Antibody Fv mutants against a pyridoxamine 5'-phosphate oxidase family protein

The target is a pyridoxamine 5'-phosphate oxidase family protein from Latilactobacillus curvatus, or possibly one domain of it.

Target sequence: MRKFQKFVNQTNEMMLSTSDENGQPSSRQMRFIVLDDAPNIWYFGTAPDTPKIEELDRGLAAIHTMPTSEGMTIASSRLRVYRAQYKLDELADYYNAQVPGFMDSLSAEDREREIIYAIELKSARLDSWTQHEEVTFIND

Starting Fv, numbered sequentially along each chain: VH: EVHLVESGGALVKPGGSLKLSCAASGFNFGFRSASWVRQTPDKRLEWVATIFQGGSLIYYPDSVKGQFTISRDNAKNTLYLQMSSLKSEDTAMYYCSIKDISGPRYWGQGTSVTVSS VL: DVLMTQTPLSLPVSLGDQASISCKSSQSLLNFKGINLLEWYLQKPGQSPKLLVYKASNRFSGVPDRFSGSGSGTDFTLKISRVEAEDLGTYYCFQTVYYPYAFGGGTKLEIK

Computed backbone of the complex, before any changes:
């Protein structure tokens, strides 16, 4: 838990893997933010009307972060993806602090249309070349 | 304006069951973590449950774990507390609370639960 | 479990006095982002608790500026610069960093 909390503060970028209805995988790099009270719930926005939306709405995905400054990665496939029903502008302070420039890269119209997803991690692996740890966040 | 209204409090006998509800308005309930807090007759405040917005991250203190079940229905903007095997020490005013994304908490008016033979 | 200790248990004052209420935790209340998740509440007789301060020092909307919260880590203080009659009641601190979440035992602010 303490290592996870430390390293989640050192990353804002992940490879998000999803699959279509036939099981064909696809991946893309996504930026994410974390709010103040749950380090294992990550939020990201995406534009509407893309194939990614249908894949995310199935609720299954895998993530793997870029390495932190200490060479640690966070990975999970025990997670849930769901629409968080936030407007992007409600998250602006978090984006401005954690992903500088992201809010400014979008027009007001694009910000209004952004769909916010939450990724709720049930467990995670923390990996480096020499260390491996698993953290579990559910079943209480 | 955020508005929370608890209901379902009653007088029950020991061993009984009760389900409390909290109706929320003035914000999108699905964006927020929600909690139940009770105040016992000696005026102590005790946190008894939290549920996060997705409905699957749920936490209890040991004093009520296995006895209380928190749940939410985001489509109805409603929070629930299912209480079972009630004991006299569960007698309290039960408040729901909702945490705003920016950090403040809002509380309802409370609903009274009395467990007495 | 985090122990939350409030002092004093009772604080008699005259109107217009400054009042100071202490809350100490057995563990640091800095969360994973370095934010103090400590709240202050006032409960008047017959009412629910009302939020005064969140994140240790942020005054909630509509709370008079005579209320100020301060402190970090394990030691927190709520100050009232000029006590008014509407400030009388019981004050609670509340932490939401560690499960179980915990309140302090309360401080009753009352007239001498």
């Amino acid at each position: 838990m303490r290592k996870f909390q430390k390293f989640v503060n050192q990353t804002n970028e992940m490879m998000l893997s999803t699959s279509d209805e036939n099981g064909q995988p696809s991946s893309r790099q996504m930026r994410f933010i974390v709010l103040d009270d749950a380090p294992n719930i990550w939020y990201f926005g995406t534009a509407p009307d893309t194939p990614k939306i249908e894949e995310l709405d199935r609720g299954l995905a895998a993530i793997h972060t870029m390495p932190t400054s200490e060479g640690m990665t966070i990975a999970s496939s025990r997670l849930r993806v769901y629409r968080a029903q936030y407007k992007l502008d409600e998250l602006a302070d978090y984006y401005n602090a954690q992903v500088p420039g992201f809010m400014d890269s979008l027009s007001a119209e694009d910000r209004e249309r952004e769909i916010i997803y939450a990724i709720e991690l049930k467990s995670a692996r923390l990996d480096s070349w020499t260390q491996h740890e698993e953290v579990t966040f559910i079943n209480d | 304006e955020v508005h929370l209204v608890e209901s379902g409090g009653a007088l029950v006998k020991p061993g009984g069951s009760l389900k409390l509800s909290c109706a929320a308005s003035g914000f999108n309930f699905g964006f927020r973590s929600a909690s139940w807090v009770r105040q016992t007759p000696d005026k102590r405040l005790e946190w008894v449950a939290t549920i996060f917005q997705g409905g699957s991250l749920i936490y209890y203190p040991d004093s009520v774990k296995g006895q209380f079940t928190i749940s939410r229905d985001n489509a109805k903007n409603t929070l629930y507390l299912q209480m079972s095997s009630l004991k006299s020490e569960d007698t309290a005013m039960y408040y729901c609370s909702i945490k705003d994304i920016s950090g403040p908490r809002y509380w309802g008016q409370g609903t009274s639960v009395t467990v007495s033979s | 479990d985090v122990l939350m200790t409030q002092t004093p248990l009772s604080l008699p004052v005259s109107l217009g006095d400054q009042a100071s209420i202490s809350c100490k935790s057995s563990q640091s209340l800095l969360n994973f982002k370095g934010i103090n998740l400590l709240e202050w509440y006032l409960q008047k007789p017959g009412q629910s608790p009302k939020l005064l301060v969140y994140k240790a020092s942020n005054r909630f909307s509509g709370v008079p500026d005579r209320f100020s919260g301060s402190g970090s880590g394990t030691d927190f203080t709520l100050k009232i610069s000029r006590v008014e009659a509407e400030d009388l009641g019981t004050y609670y601190c509340f932490q939401t960093v560690y499960y179980p979440y915990a309140f302090g035992g309360g401080t009753k602010l009352e007239i001498k």

All structures and binding changes here are computed predictions, not measurements.

1. With light-chain F32V, the binder is expected to bind far less tightly. Phe32, in CDR-L1, packs against target Gln5, Val8, Val34, Asp36, Ala38 and Pro39, and its backbone hydrogen-bonds to target Asn9. The mutant cannot be placed reliably on the target. Valine is probably too small to span this patch, so the starting design remains the current lead.

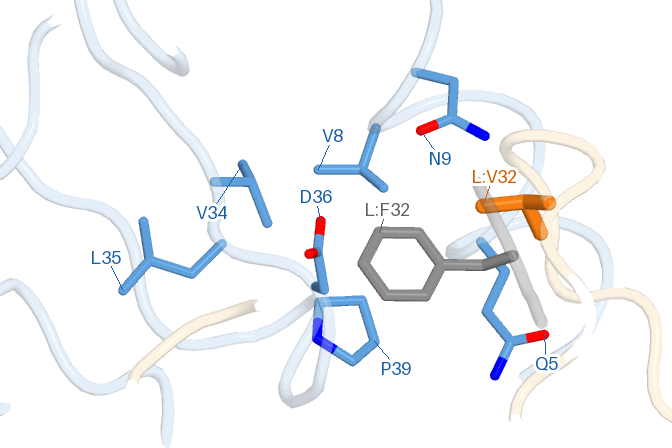
Light-chain F32V laid onto the earlier pose near target Gln5, Val8, Val34 and Pro39, with the old side chain gray, the new one orange and target residues blue. Here and below, any dashes link polar atoms that lie close in one sampled model; only those that persist from model to model count as bonds in the text.

2. On the matter of heavy-chain Y59L, predicted binding suffers badly. Tyr59, in CDR-H2, only grazes target Phe137, and leucine only grazes target Asn139. Further along the loop, heavy-chain Gln53 loses its packing on target Tyr82, and Gly54 loses its backbone hydrogen bond to the same residue. The contacts at position 59 hardly explain so large a drop, though the tyrosine may help position the loop. The mutation is dropped.

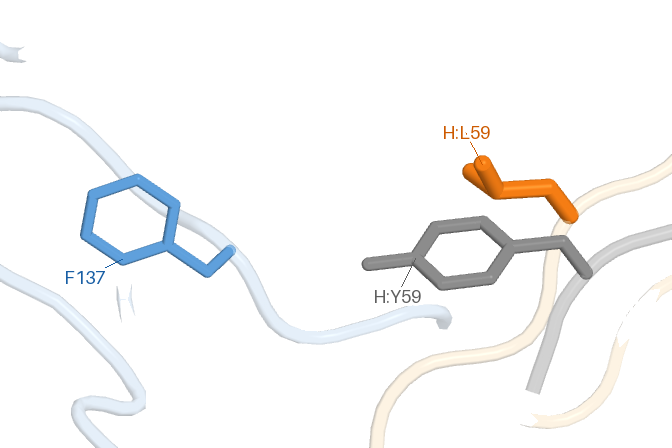
Heavy-chain Y59L beside target Phe137.

3. Heavy-chain F31N is expected to strengthen the complex. Phe31, in CDR-H1, packs on target Ala84, Gln85 and Tyr86, with a backbone hydrogen bond to Tyr86. Asparagine gives up Ala84, keeps the rest, and hydrogen-bonds to the backbone of target Gln85, as heavy-chain Asn28 now does too. A small amide seems to suit this loop's available backbone groups better than a ring does. This mutant becomes the current lead.

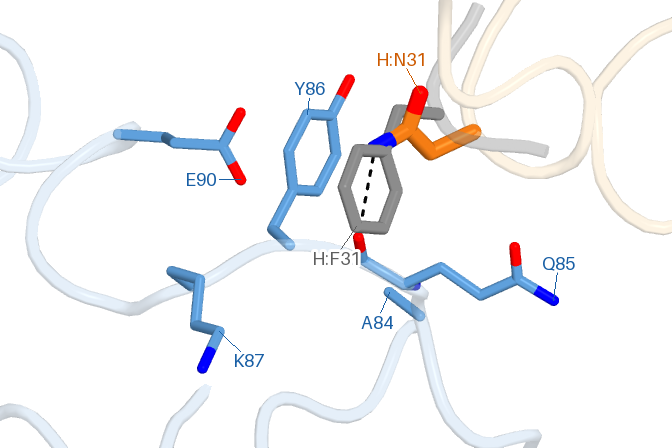
Heavy-chain F31N with target Ala84, Gln85 and Tyr86.

4. Logged heavy-chain N28S. Predicted affinity for the target: about the same. Asn28, in CDR-H1, packs on target Gln85 and hydrogen-bonds to both its side chain and its backbone. Serine retains only the side-chain bond, which suggests that the other contacts add little. The current lead keeps Asn28.

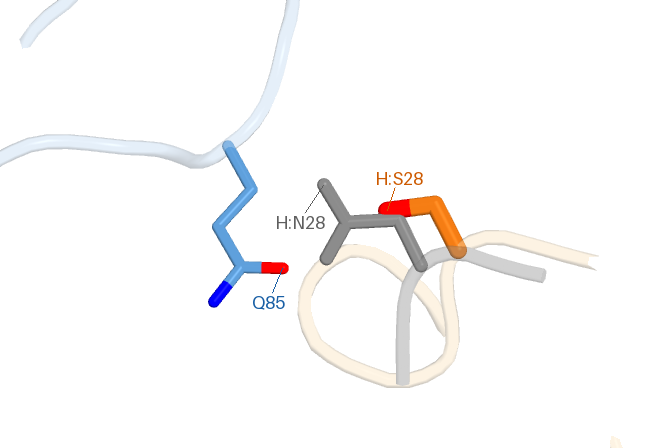
Heavy-chain N28S beside target Gln85.

5. Once heavy-chain I101L is considered, binding is expected to stay about level with the current lead. Ile101, in CDR-H3, packs on target Leu35, Tyr86 and Tyr94, with a backbone hydrogen bond to Tyr94. Leucine keeps Leu35 but trades those tyrosines for target Asp37, Ala38, Ile41 and Tyr43, and bonds backbone to backbone with Asp37. Light-chain Lys33 shifts its packing from target Asp36 to Val34. One largely hydrophobic seat appears to replace another of similar worth, and Ile101 stays.

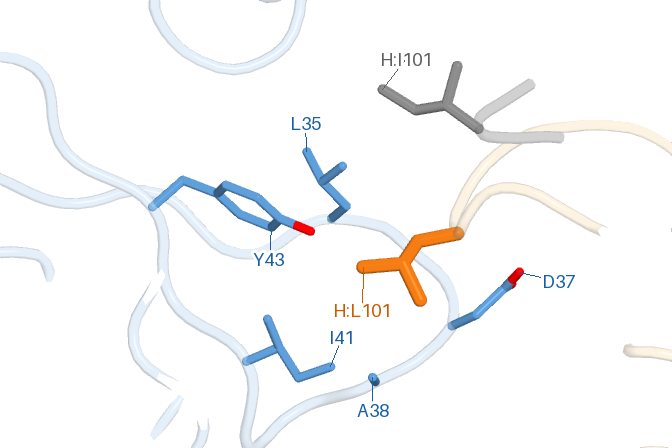
Heavy-chain I101L, with the old binder laid onto the new pose, among target Leu35, Asp37, Ala38, Ile41 and Tyr43.

6. With light-chain K33N, the binder is expected to bind about as tightly. Lys33, in CDR-L1, forms a salt bridge with target Asp36, packs on Leu35 and Asp36, and hydrogen-bonds to the backbone of Val34 and Leu35. Asparagine keeps the Val34 bond and offers Asp36 a neutral hydrogen bond. New packing elsewhere may compensate: heavy-chain Ile101 meets target Glu90, while light-chain Phe32 and Tyr98 meet target Leu35 and Arg2, respectively. The positive charge looks dispensable, but the current lead is unchanged.

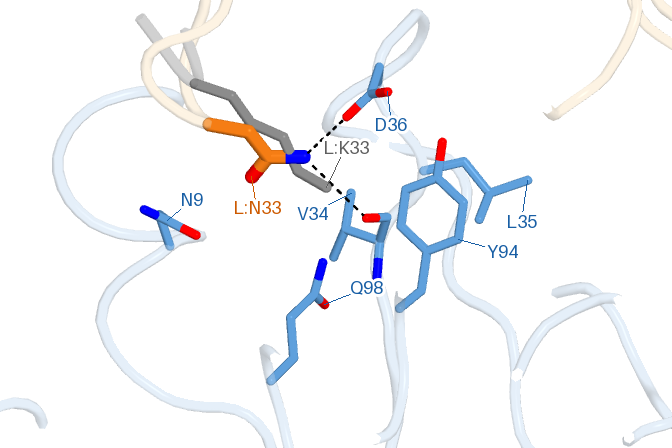
Light-chain K33N near target Val34, Leu35 and Asp36.

7. On the matter of light-chain N31H, predicted binding suffers severely. Asn31, in CDR-L1, hydrogen-bonds to the backbone of target Asp36. With histidine, no dependable binding arrangement emerges. The bulkier ring may miss that bond or disturb neighboring light-chain Phe32. Asn31 is retained.

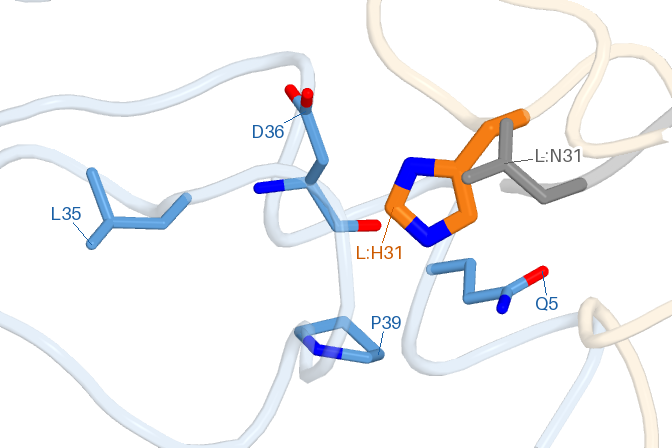
Light-chain N31H near target Leu35, Asp36 and Pro39.

8. Heavy-chain G54R is expected to weaken the complex. In the current lead, the backbone of Gly54 in CDR-H2 hydrogen-bonds to target Arg80, Tyr82 and Glu120. The mutant docks differently, with arginine packing on target Leu35, Asp36 and Asp37, forming a salt bridge with Asp37 and hydrogen-bonding to Tyr86. The original close approach probably leaves no room for so large a side chain, and the new contacts do not appear to repay the loss. Gly54 stays.

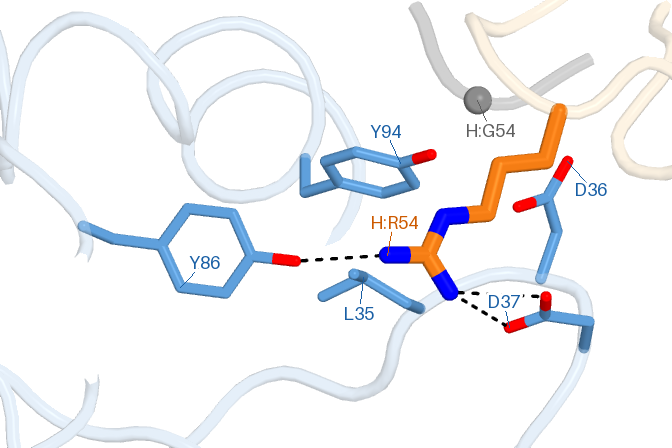
Heavy-chain G54R, with the old binder laid onto the new pose, near target Leu35, Asp36, Asp37 and Tyr86.

9. Logged light-chain F32L. Predicted affinity: much worse. As with valine, no reliable complex is found. Leucine is larger and still hydrophobic, but apparently cannot replace the flat ring lying between the target helix at Gln5 and Val8 and the loop from Val34 to Pro39. The mutation is discarded.

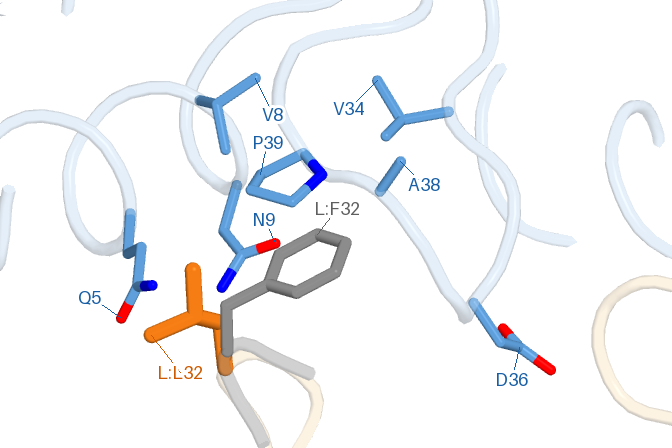
Light-chain F32L laid onto the earlier pose near target Gln5, Val8, Val34 and Pro39.

10. Once heavy-chain S56T is considered, predicted binding stays roughly level. Ser56, in CDR-H2, hydrogen-bonds to target Glu120 through its side chain. Threonine bonds to Glu120 through its backbone instead and packs on target Lys122. The extra methyl group seems tolerable while a link to the glutamate survives. The current lead keeps serine.

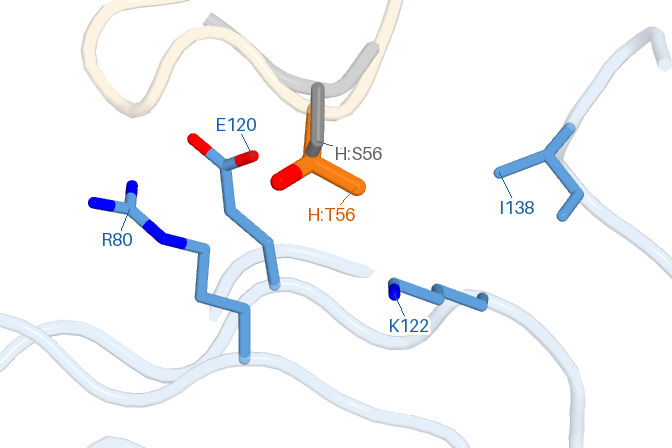
Heavy-chain S56T with target Arg80, Glu120 and Lys122.

11. With heavy-chain I101M, the binder is expected to bind more tightly. Methionine keeps isoleucine's packing on target Leu35 and Tyr94, but loses the Tyr86 contact and the backbone bond to Tyr94. In CDR-H2, Ser56 gains packing on target Arg80, and the backbones of Ser56 and Leu57 gain hydrogen bonds to target Glu120. Meanwhile heavy-chain Asn31 loses its backbone bond to target Tyr86, and light-chain Lys33 loses its Leu35 packing and Asp36 salt bridge. Local contacts do not explain the gain, but a flexible, unbranched side chain may let CDR-H2 settle better than isoleucine or leucine does. The current lead is now heavy-chain F31N/I101M.

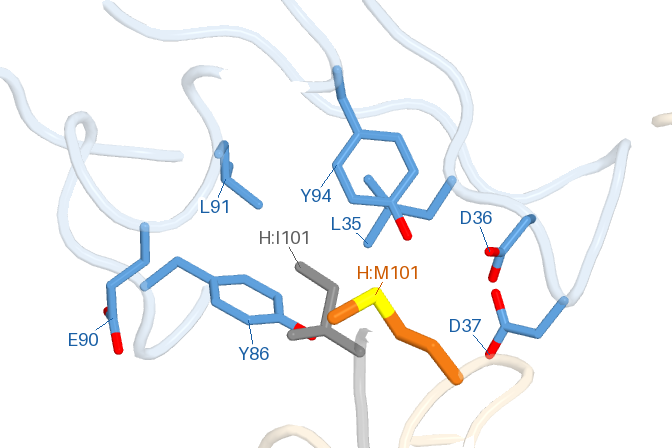
Heavy-chain I101M near target Leu35, Tyr86 and Tyr94.

12. On the matter of heavy-chain Y59G, predicted binding suffers. In this lead, Tyr59 packs on target Phe137 and Ile138 and hydrogen-bonds to the Phe137 backbone, whereas glycine merely brushes target Asn139. Heavy-chain Ile58 and Lys65 gain hydrogen bonds to target Asn139, and Gln53 gains one to target Tyr43. However, heavy-chain Phe52 leaves target Ala38, Met101 leaves target Tyr94, and Ser102 loses a hydrogen bond to target Asp36. Both replacements for Tyr59 disturb distant contacts, suggesting that it steadies the wider interface. It is kept.

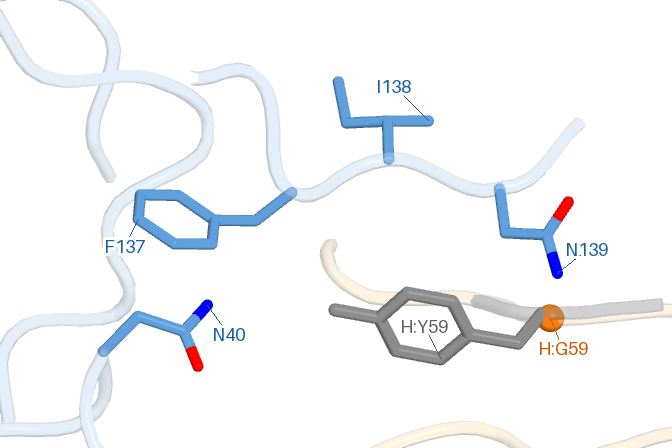
Heavy-chain Y59G near target Phe137, Ile138 and Asn139.

13. Light-chain F32L, now on the lead carrying Met101, is again expected to weaken the complex greatly. Phe32 holds the same target patch as before, and the leucine mutant again has no trustworthy placement. The heavy-chain gain does not seem to reduce dependence on the ring, which stays.

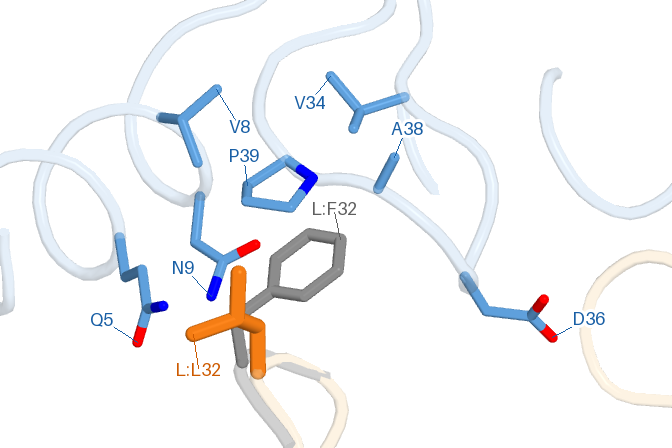
Light-chain F32L laid onto the preceding lead's pose near target Val8, Asn9, Ala38 and Pro39.

14. Logged heavy-chain L57N. Predicted affinity: worse. Leu57, in CDR-H2, packs on target Ile41 and Glu120, with a backbone hydrogen bond to Glu120. Asparagine keeps the Glu120 contacts and adds a bond to the backbone of target Leu121, but loses Ile41. Heavy-chain Ser56 and Tyr59 also stop packing on target Arg80 and Ile138, respectively. Hydrophobic packing seems worth more here than the new polar bond, and Leu57 remains.

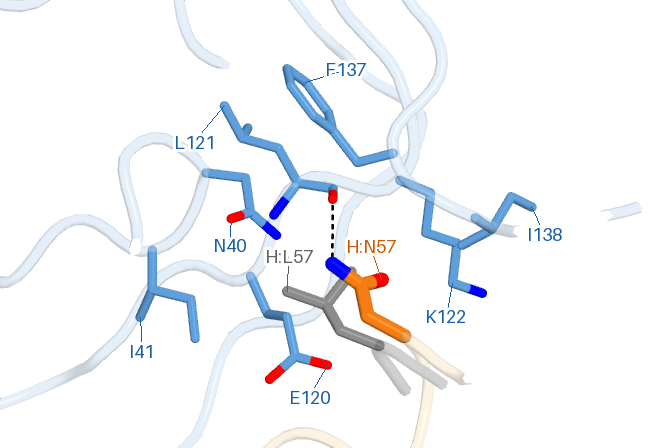
Heavy-chain L57N with target Ile41, Glu120 and Leu121.

15. Once heavy-chain S56D is considered, binding is expected to decrease relative to the current lead. Ser56 packs on target Arg80 and bonds to Glu120 through both backbone and side chain. Aspartate exchanges these contacts for packing and a salt bridge with target Lys122. Heavy-chain Leu57 loses its own Glu120 bond, and Tyr59 leaves target Ile138. Gains elsewhere, including Leu57 packing on target Phe137 and the restored salt bridge from light-chain Lys33 to target Asp36, fall short. Unlike neutral threonine, aspartate probably repels Glu120. The mutation is not kept.

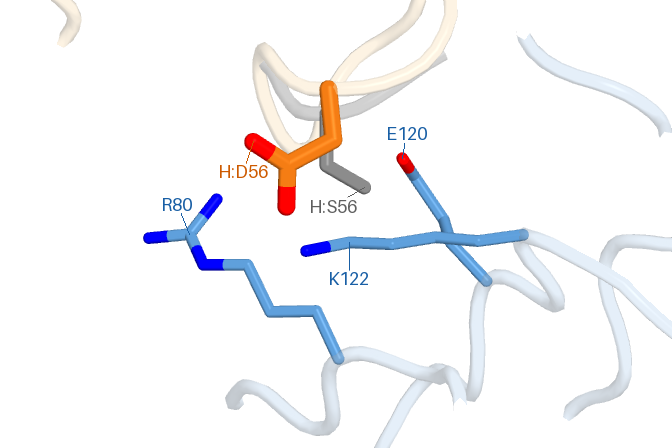
Heavy-chain S56D among target Arg80, Glu120 and Lys122.

16. With light-chain F32I, the binder is expected to bind far less tightly. Like valine and leucine, isoleucine yields no credible docking arrangement. Hydrophobicity alone appears insufficient without the ring's broad reach from target Gln5 to Pro39. The current lead stands.

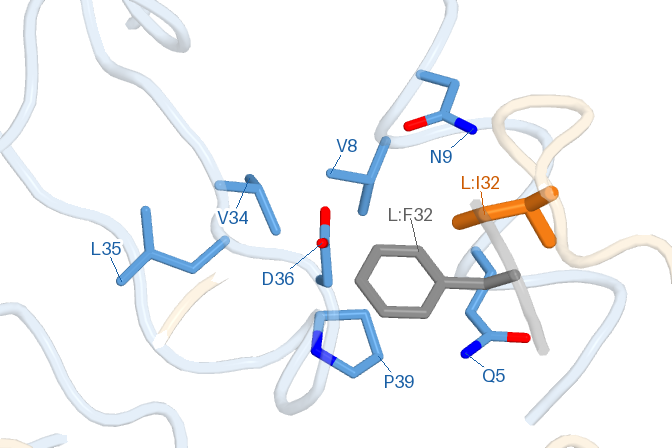
Light-chain F32I laid onto the earlier pose near target Gln5, Val8, Val34 and Pro39.

The best design overall is heavy-chain F31N/I101M. Its interface is modelled with confidence, and it is predicted to bind far better than the starting Fv.

Final sequence: VH: EVHLVESGGALVKPGGSLKLSCAASGFNFGNRSASWVRQTPDKRLEWVATIFQGGSLIYYPDSVKGQFTISRDNAKNTLYLQMSSLKSEDTAMYYCSIKDMSGPRYWGQGTSVTVSS VL: DVLMTQTPLSLPVSLGDQASISCKSSQSLLNFKGINLLEWYLQKPGQSPKLLVYKASNRFSGVPDRFSGSGSGTDFTLKISRVEAEDLGTYYCFQTVYYPYAFGGGTKLEIK

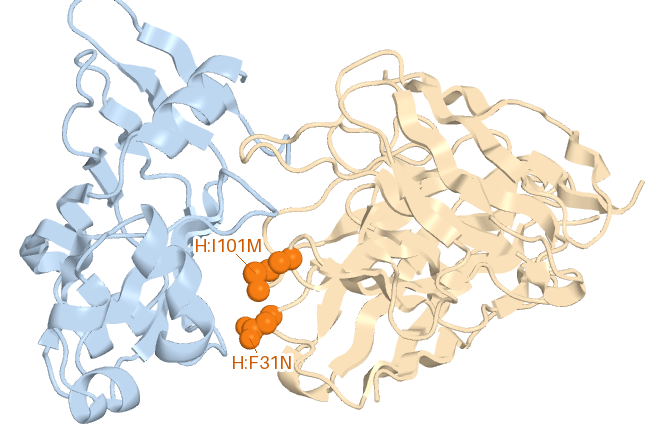
The whole final complex, with the target pale blue, the binder pale orange and the side chains changed by heavy-chain F31N/I101M as orange spheres.

In CDR-L1, the predictions favor Phe32 across the target patch around Val8, Val34 and Pro39, with Asn31 bonding to the target Asp36 backbone. Aliphatic residues at light-chain 32 and histidine at 31 are best avoided, while position 33 accepts lysine or asparagine.

In CDR-H2, they favor glycine at 54 and a small, neutral hydroxyl residue at 56, allowing close hydrogen bonding to target Glu120. Hydrophobic Leu57 belongs against target Ile41, and Tyr59 against target Phe137 and Ile138. Arginine at 54, aspartate at 56, asparagine at 57 and leucine or glycine at 59 are all disfavored, even where they bring a new salt bridge or hydrogen bond.

Elsewhere on the heavy chain, the predictions favor a small amide at 31 for the target Gln85 backbone and flexible, hydrophobic methionine at 101 against target Leu35 and Tyr94. Position 28 tolerates either asparagine or serine.